A nanobody against a Pseudomonas DUF3887 protein

The binder covers a helical stretch of the target, a DUF3887 domain-containing protein from Pseudomonas, along with neighbouring strands and a loop. Every structure and binding outcome described here is computed, not measured.

Target sequence: MKLAVGVTCAMLLAMTSLARAEHLEGQVREAIEAAMQGECSEVLSTMVKASCEGQIDRMTQALSQLGPLASVEFKGNEDTPSGSAEVYQATHANGKMLWLAIKAPSGKLSMFWSPGPQ

Starting nanobody, numbered sequentially: EVQLVESGGGLVQPGGSLRLSCAASGFTFSDYAMAWFRQAPGKEREFVAESFTSDNTKYGASVVGRFTMSRDDSKNTVYLQMNSLRAEDTAVYYCAAPDKRLYFGPYIYWGQGTLVTVSS

In silico complex, binder last:
């Protein structure tokens, strides 16, 4: 069963636990799923959530055109002025989009933005 | 160099109105969403409004129905018409723009702010 083959998100995180202690796949997925519903997730830090609120209508519209979210995959790191961001590829039914994320000491995302579709 | 300059802040009585302006330079204004944020003393910065195009404006829940944002691309200027002002609207108001290179991203251009005080 293809959905049952989804060895748990915890197992996937364990399999991708390279030299880094944690990955942000779950938080990134939650933020994308909330945005698809017109909402800015509580996993976002205060300023990131405020920025999301300004852009949420456009974000929801773009994400709805990509269709249901199938997977979120860690692709590596990219240096940014705010530090080393984790890069995620979100795969939807009708396309893919990259997301960059940084986790703050609070445990919330201090960066969550997209350079756009793949 | 990108510059955003707010103006129009001041002292106003509760129930009154005020219009803020933000003049932008250093980028192709028509390509940018423009936003207003505010920060009250001792509080975190709060989203007020964003206009991506003249027909597409989003408002924060605390100001919807009372504030109207508009933009004039020929003057590289956005406006915030604030009506039915309340004491809780007292704040420094900031104009902001996101990084255009990003599809969705942080606001990276900020003005220095203009103070609005609502008091009897």
């Amino acid at each position: 069963m293809k959905l049952a083959v989804g060895v748990t998100c915890a197992m996937l995180l364990a399999m991708t636990s390279l030299a880094r202690a944690e990955h942000l796949e779950g938080q990134v997925r939650e933020a994308i799923e909330a945005a698809m519903q017109g909402e800015c997730s509580e996993v976002l830090s205060t300023m990131v959530k405020a920025s999301c609120e300004g852009q949420i209508d456009r974000m929801t519209q773009a994400l709805s055109q990509l269709g249901p979210l199938a997977s979120v995959e860690f692709k590596g790191n990219e240096d940014t002025p705010s530090g080393s961001a984790e890069v995620y590829q979100a795969t939807h039914a009708n396309g893919k989009m990259l997301w960059l994320a940084i986790k703050a000491p609070s445990g919330k995302l201090s960066m969550f933005w997209s350079p756009g579709p793949q | 160099e990108v510059q955003l300059v707010e103006s129009g802040g001041g002292l106003v009585q509760p129930g009154g109105s005020l219009r803020l302006s933000c003049a932008a330079s250093g980028f192709t204004f028509s390509d940018y969403a423009m936003a207003w944020f505010r920060q009250a003393p001792g509080k975190e910065r709060e989203f007020v409004a964003e206009s991506f195009t003249s027909d597409n404006t989003k408002y924060g829940a605390s100001v919807v129905g009372r504030f109207t944002m508009s933009r004039d691309d020929s003057k590289n200027t956005v406006y915030l018409q604030m009506n039915s002002l309340r004491a809780e609207d007292t704040a420094v108001y900031y104009c902001a723009a996101p990084d255009k290179r990003l599809y969705f991203g942080p606001y990276i251009y900020w003005g220095q702010g203009t103070l609005v005080t609502v008091s009897s």

The binder's framework lies against target residues from Thr46 to Gly54, CDR2 faces target Asp57 and Arg58, and CDR3 reaches from the helical surface to target Trp113 and Ser114. This sequence is the first working design, and each variant is made from and compared with the working design of the moment.

What happens with F104Y and Y107R in CDR3? The pair is predicted to weaken binding greatly. Binder Phe104 originally rests against target Arg58, Met59 and Ala62, and Tyr107 against target Ser51. An added hydroxyl or charge may be costly to bury here, but the variant cannot be placed reliably, so the cause stays open.

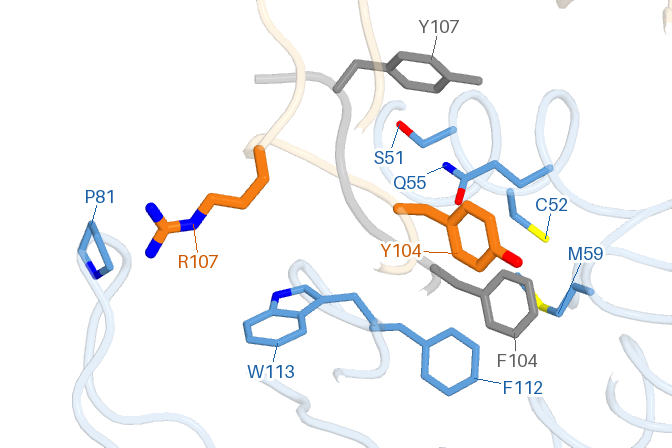
F104Y and Y107R overlaid on the earlier pose near target Ser51, Met59 and Trp113, with old side chains gray, new ones orange and target residues blue. Dashes in these pictures mark polar contacts in a single prediction; the text goes by what most predictions agree on, which may be fewer bonds.

How do Y103E and G105Q fare? Predicted binding is sharply reduced. Binder Tyr103 lies against target Met97, Gly116 and Pro117, while Gly105 hydrogen-bonds through its backbone to target Gln55. No dependable pose emerges, though a charge near nonpolar groups or crowding where glycine sat could be responsible.

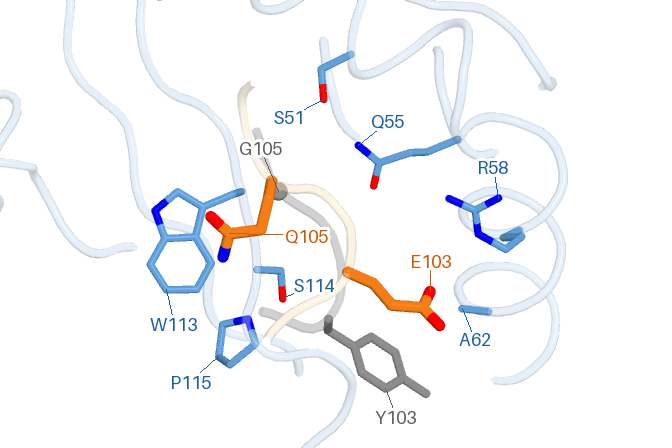
Y103E and G105Q near target Gln55, Ala62 and Ser114.

What about Y103I alone? It is predicted to boost binding and joins the working design. Isoleucine keeps the backbone hydrogen bond to target Ser114 and now touches Ala62 and Pro115, while binder Phe104 trades target Arg58 and Ala62 for Ser51. The compact hydrophobic side chain may let CDR3 settle better.

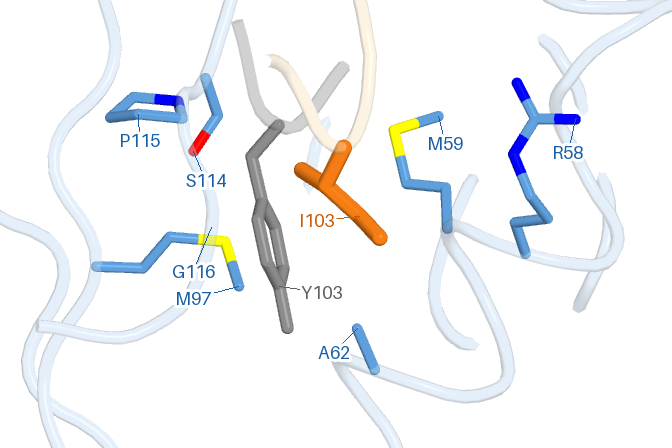
Y103I near target Ala62, Ser114, Pro115 and Gly116.

What follows from F52Y with P98R? This variant is predicted to bind more tightly, and both replacements are kept. Binder Tyr52 presses against target Arg58, which phenylalanine only grazed, and the long Arg98 hydrogen-bonds to target Gln55, which proline scarcely reached. Together these gains apparently outweigh losses that include binder Glu50's salt bridge to Arg58 and Ile103's backbone bond to Ser114.

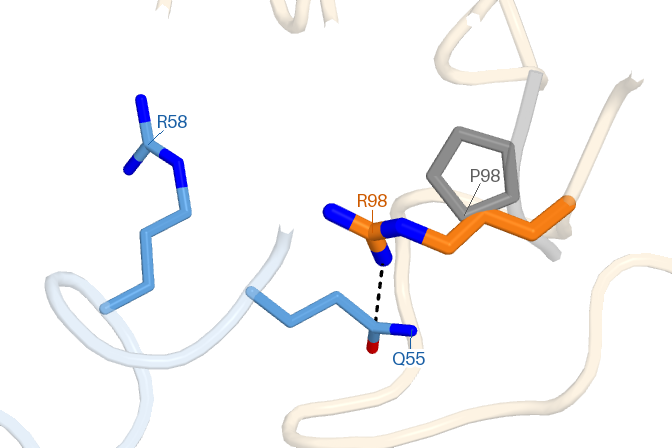
P98R beside target Gln55 and Arg58.

How does the interface respond to L102F and G105K? They are predicted to diminish binding severely. Binder Phe102 touches target Trp113 and Pro115 just as leucine did. Lys105 meets Trp113 but lacks glycine's bond to target Gln55, and binder Ile103 leaves target Ala62 and Met97. The added bulk may displace the loop.

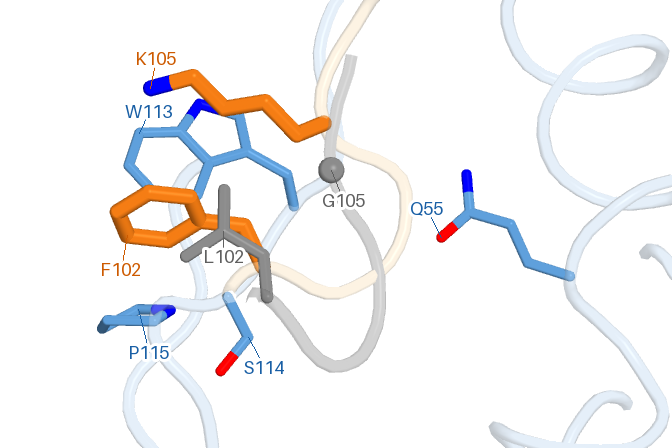
L102F and G105K near target Gln55, Trp113 and Pro115.

What if R98L accompanies Y107L? Predicted binding is greatly reduced, and no trustworthy pose remains. Leucine can supply neither the hydrogen bond from binder Arg98 to target Gln55 nor the flat ring that Tyr107 lays on target Ser51. Either loss could matter.

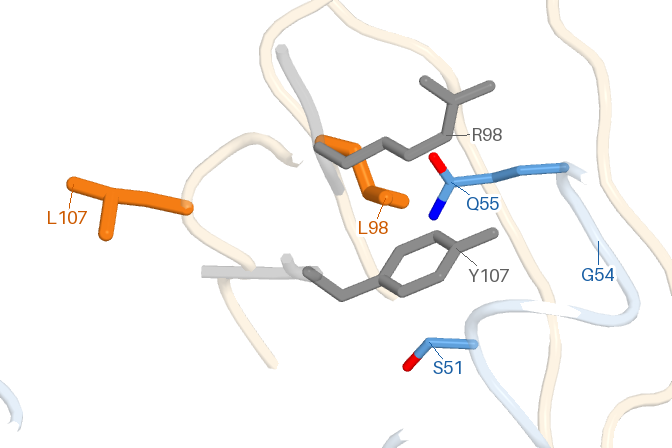
R98L and Y107L overlaid on the earlier pose near target Ser51 and Gln55.

What does K58N do in CDR2? It is predicted to weaken binding greatly. Binder Lys58 forms a salt bridge with target Asp57, whereas the shorter, neutral asparagine hydrogen-bonds to the backbone of target Gly54. That bond seems a poor substitute for the charge pair.

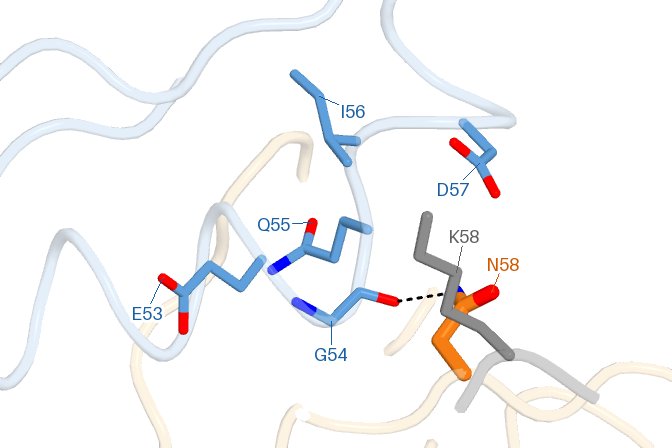
K58N near target Gly54 and Asp57.

And Y52W with N56G? The variant is predicted to bind much more weakly. Binder Trp52 still lies against target Arg58, and Gly56 gives up only asparagine's faint contact with it. Binder Glu50 regains its salt bridge, while Arg98 comes near the like-charged Arg58. These mixed changes do not clearly explain so large a drop.

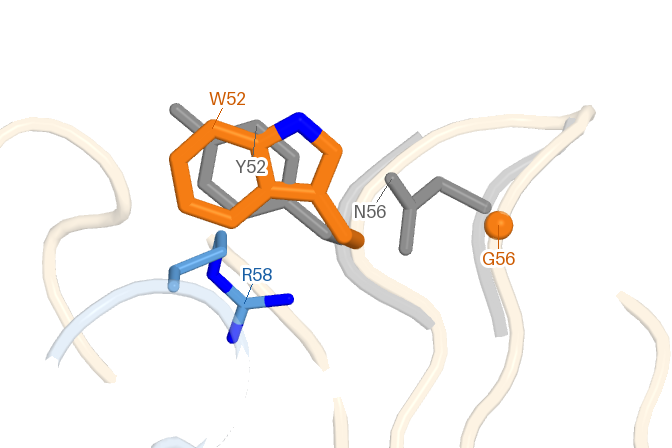
Y52W and N56G beside target Arg58.

Where does L102P lead? Predicted binding is improved, and proline enters the working design. It only brushes target Trp113 and Pro115, where leucine packed, but binder Ile103 recovers its backbone bond to target Ser114 and touches Gly116. Proline restricts the backbone and may hold CDR3 in a suitable shape.

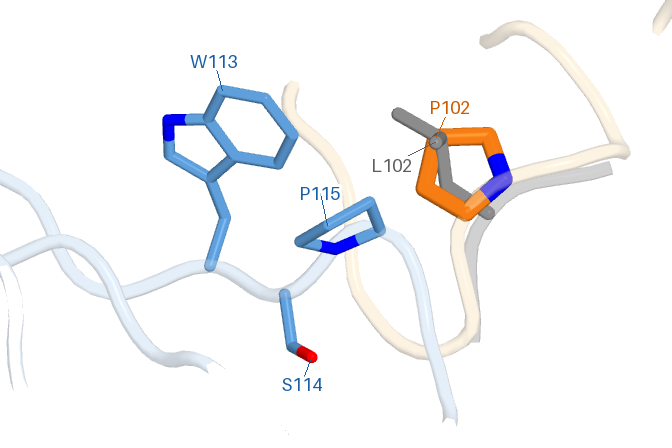
L102P near target Trp113, Ser114 and Pro115.

What comes of K58V with I103F? The combination is predicted to diminish binding steeply. Binder Phe103 reaches further than isoleucine, adding target Met59, Leu63 and Trp99, but Val58 cannot form lysine's salt bridge to target Asp57. That loss would fit the K58N result, although phenylalanine may contribute too.

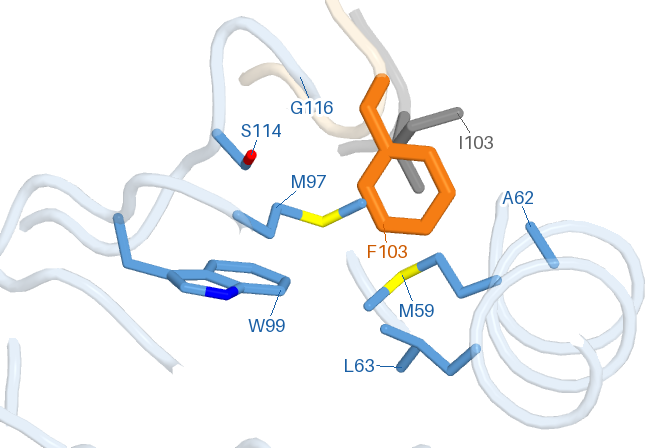
I103F among target Met59, Leu63, Met97 and Trp99.

What is the effect of Y107D? Predicted binding is drastically reduced, and the binder has no reliable placement. Aspartate puts a small charged group where the tyrosine ring covered target Ser51. Losing that broad surface, or stripping water from the charge, may be the cost.

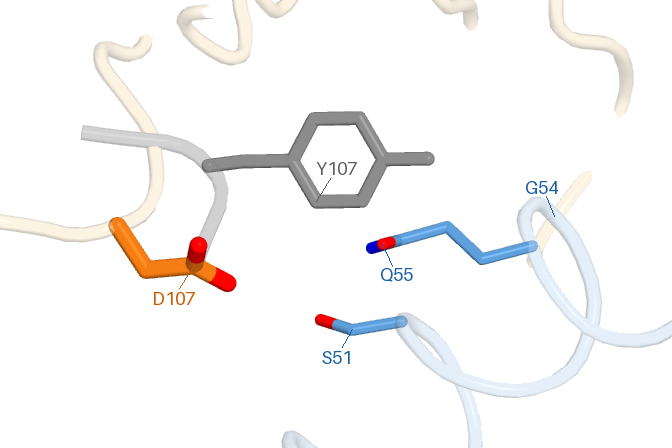
Y107D overlaid on the earlier pose near target Ser51, Gly54 and Gln55.

How does F104L compare? It is predicted to weaken binding greatly. Binder Phe104 now occupies a largely hydrophobic pocket lined by target residues including Val48, Met59, Trp99, Phe112 and Trp113. Leucine loses Val48, Trp99 and the backbone bond to target Ser114, suggesting that it is too small to fill the space.

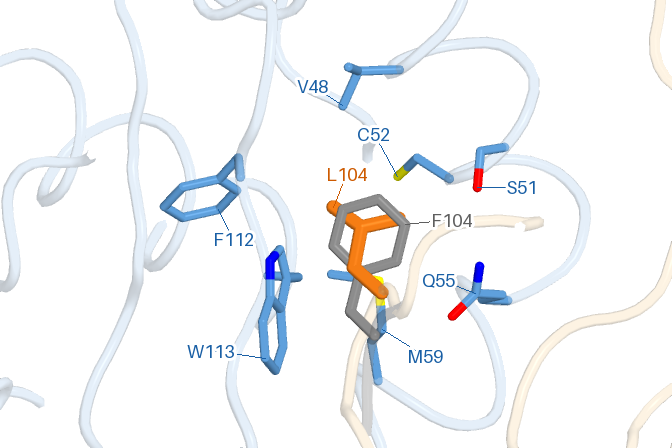
F104L among target Val48, Met59, Phe112 and Trp113.

What happens when Y52P is paired with I103F? The variant is predicted to bind far more weakly. Proline loses binder Tyr52's contact with target Arg58, while Phe103 again extends to target Met59, Leu63 and Trp99. In both Phe103 variants, binder Phe37 leaves target Met47, so the ring may shift the binder, but it is never tested alone.

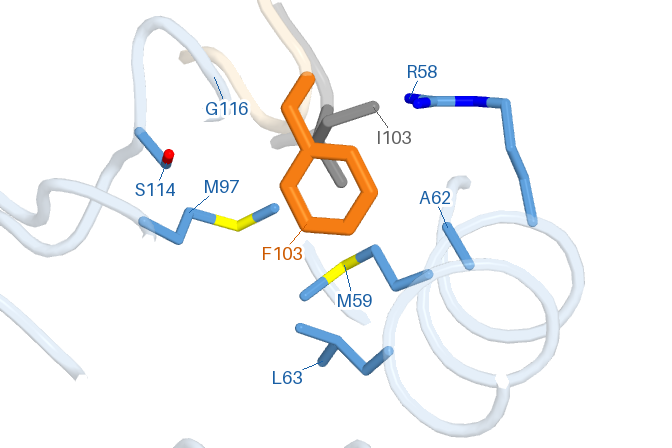
I103F near target Arg58, Met59, Leu63 and Met97.

What of N56Q and P102M? Predicted binding is essentially unchanged, and neither is kept. Binder Gln56 grazes target Arg58 as asparagine did, and Met102 packs more fully than proline against target Trp113 and Pro115. The extra packing may merely offset lost rigidity.

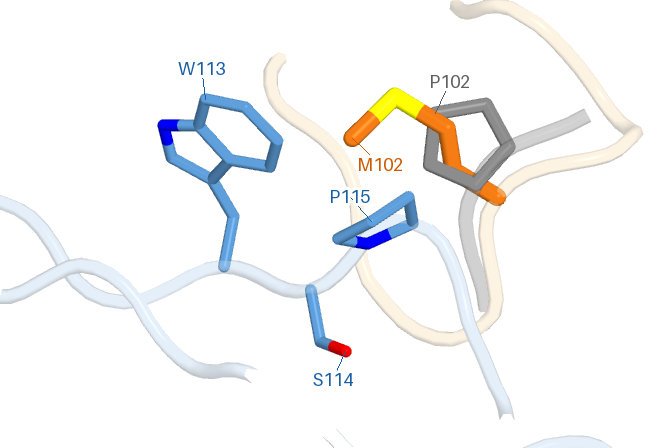
P102M near target Trp113, Ser114 and Pro115.

What does R98Y bring? It is predicted to diminish binding substantially. Binder Arg98 rests against target Gln55, but tyrosine lies on target Met47 and Ser51, and the binder docks differently. A rigid ring may not fit where the flexible arginine does.

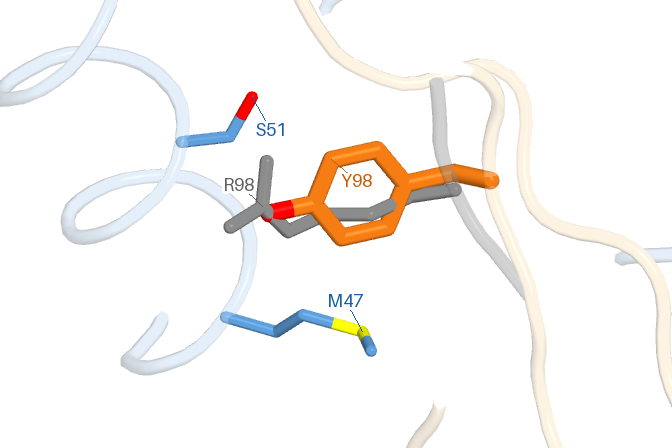
R98Y near target Met47 and Ser51, with the old binder overlaid on the new pose.

How do Y52R and Y107F behave together? They are predicted to strengthen binding, and both are adopted. Binder Phe107 keeps tyrosine's contact with target Ser51 without the hydroxyl. Arg52 takes over the packing against target Arg58 despite their like charges, and binder Pro102 gains a backbone hydrogen bond to Arg58. Arginines can stack face to face, which may help, but neither replacement can be credited alone.

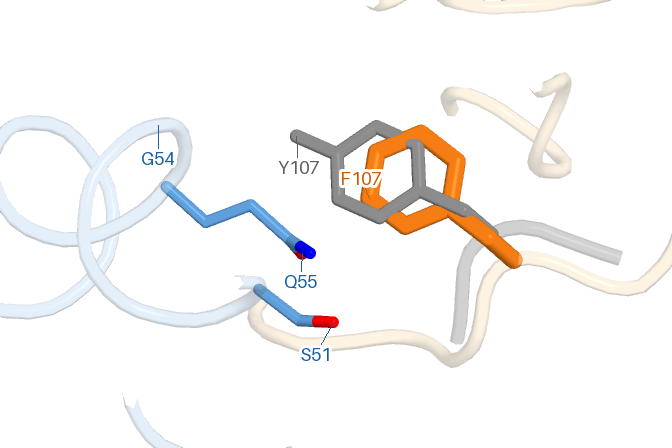
Y107F near target Ser51, Gly54 and Gln55.

The best design overall thus carries F52R, P98R, L102P, Y103I and Y107F. Its modelled interface is confident, and it is predicted to bind far more tightly than the starting nanobody.

Final sequence: EVQLVESGGGLVQPGGSLRLSCAASGFTFSDYAMAWFRQAPGKEREFVAESRTSDNTKYGASVVGRFTMSRDDSKNTVYLQMNSLRAEDTAVYYCAARDKRPIFGPFIYWGQGTLVTVSS

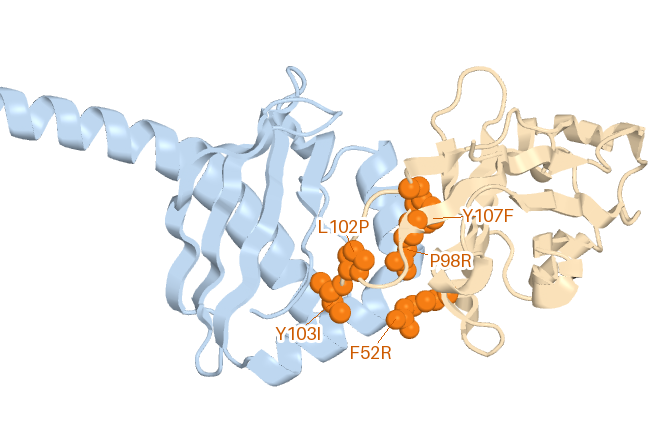
The final complex, with the target pale blue, the binder pale orange and side chains that differ from the start as orange spheres.

For this target, the predictions favor a CDR3 with phenylalanine at 104 in the hydrophobic pocket, isoleucine at 103 beside target Ala62, and backbone bonds from both to target Ser114. Around them they favor proline or methionine at binder position 102, arginine at 98 against target Gln55, and an aromatic ring at 107 over target Ser51. Glycine at 105 appears worth keeping, though it is only ever replaced alongside another residue. CDR2 is best served by Lys58 opposite target Asp57 and by arginine or tyrosine at 52 against target Arg58, while the untested framework residues Phe37, Phe47 and Trp110 cover the helical surface.

The predictions argue against shrinking binder Phe104, removing the charge of Lys58, and placing aspartate at 107 or tyrosine at 98. They also give no reason to add bulk just to touch more of the target.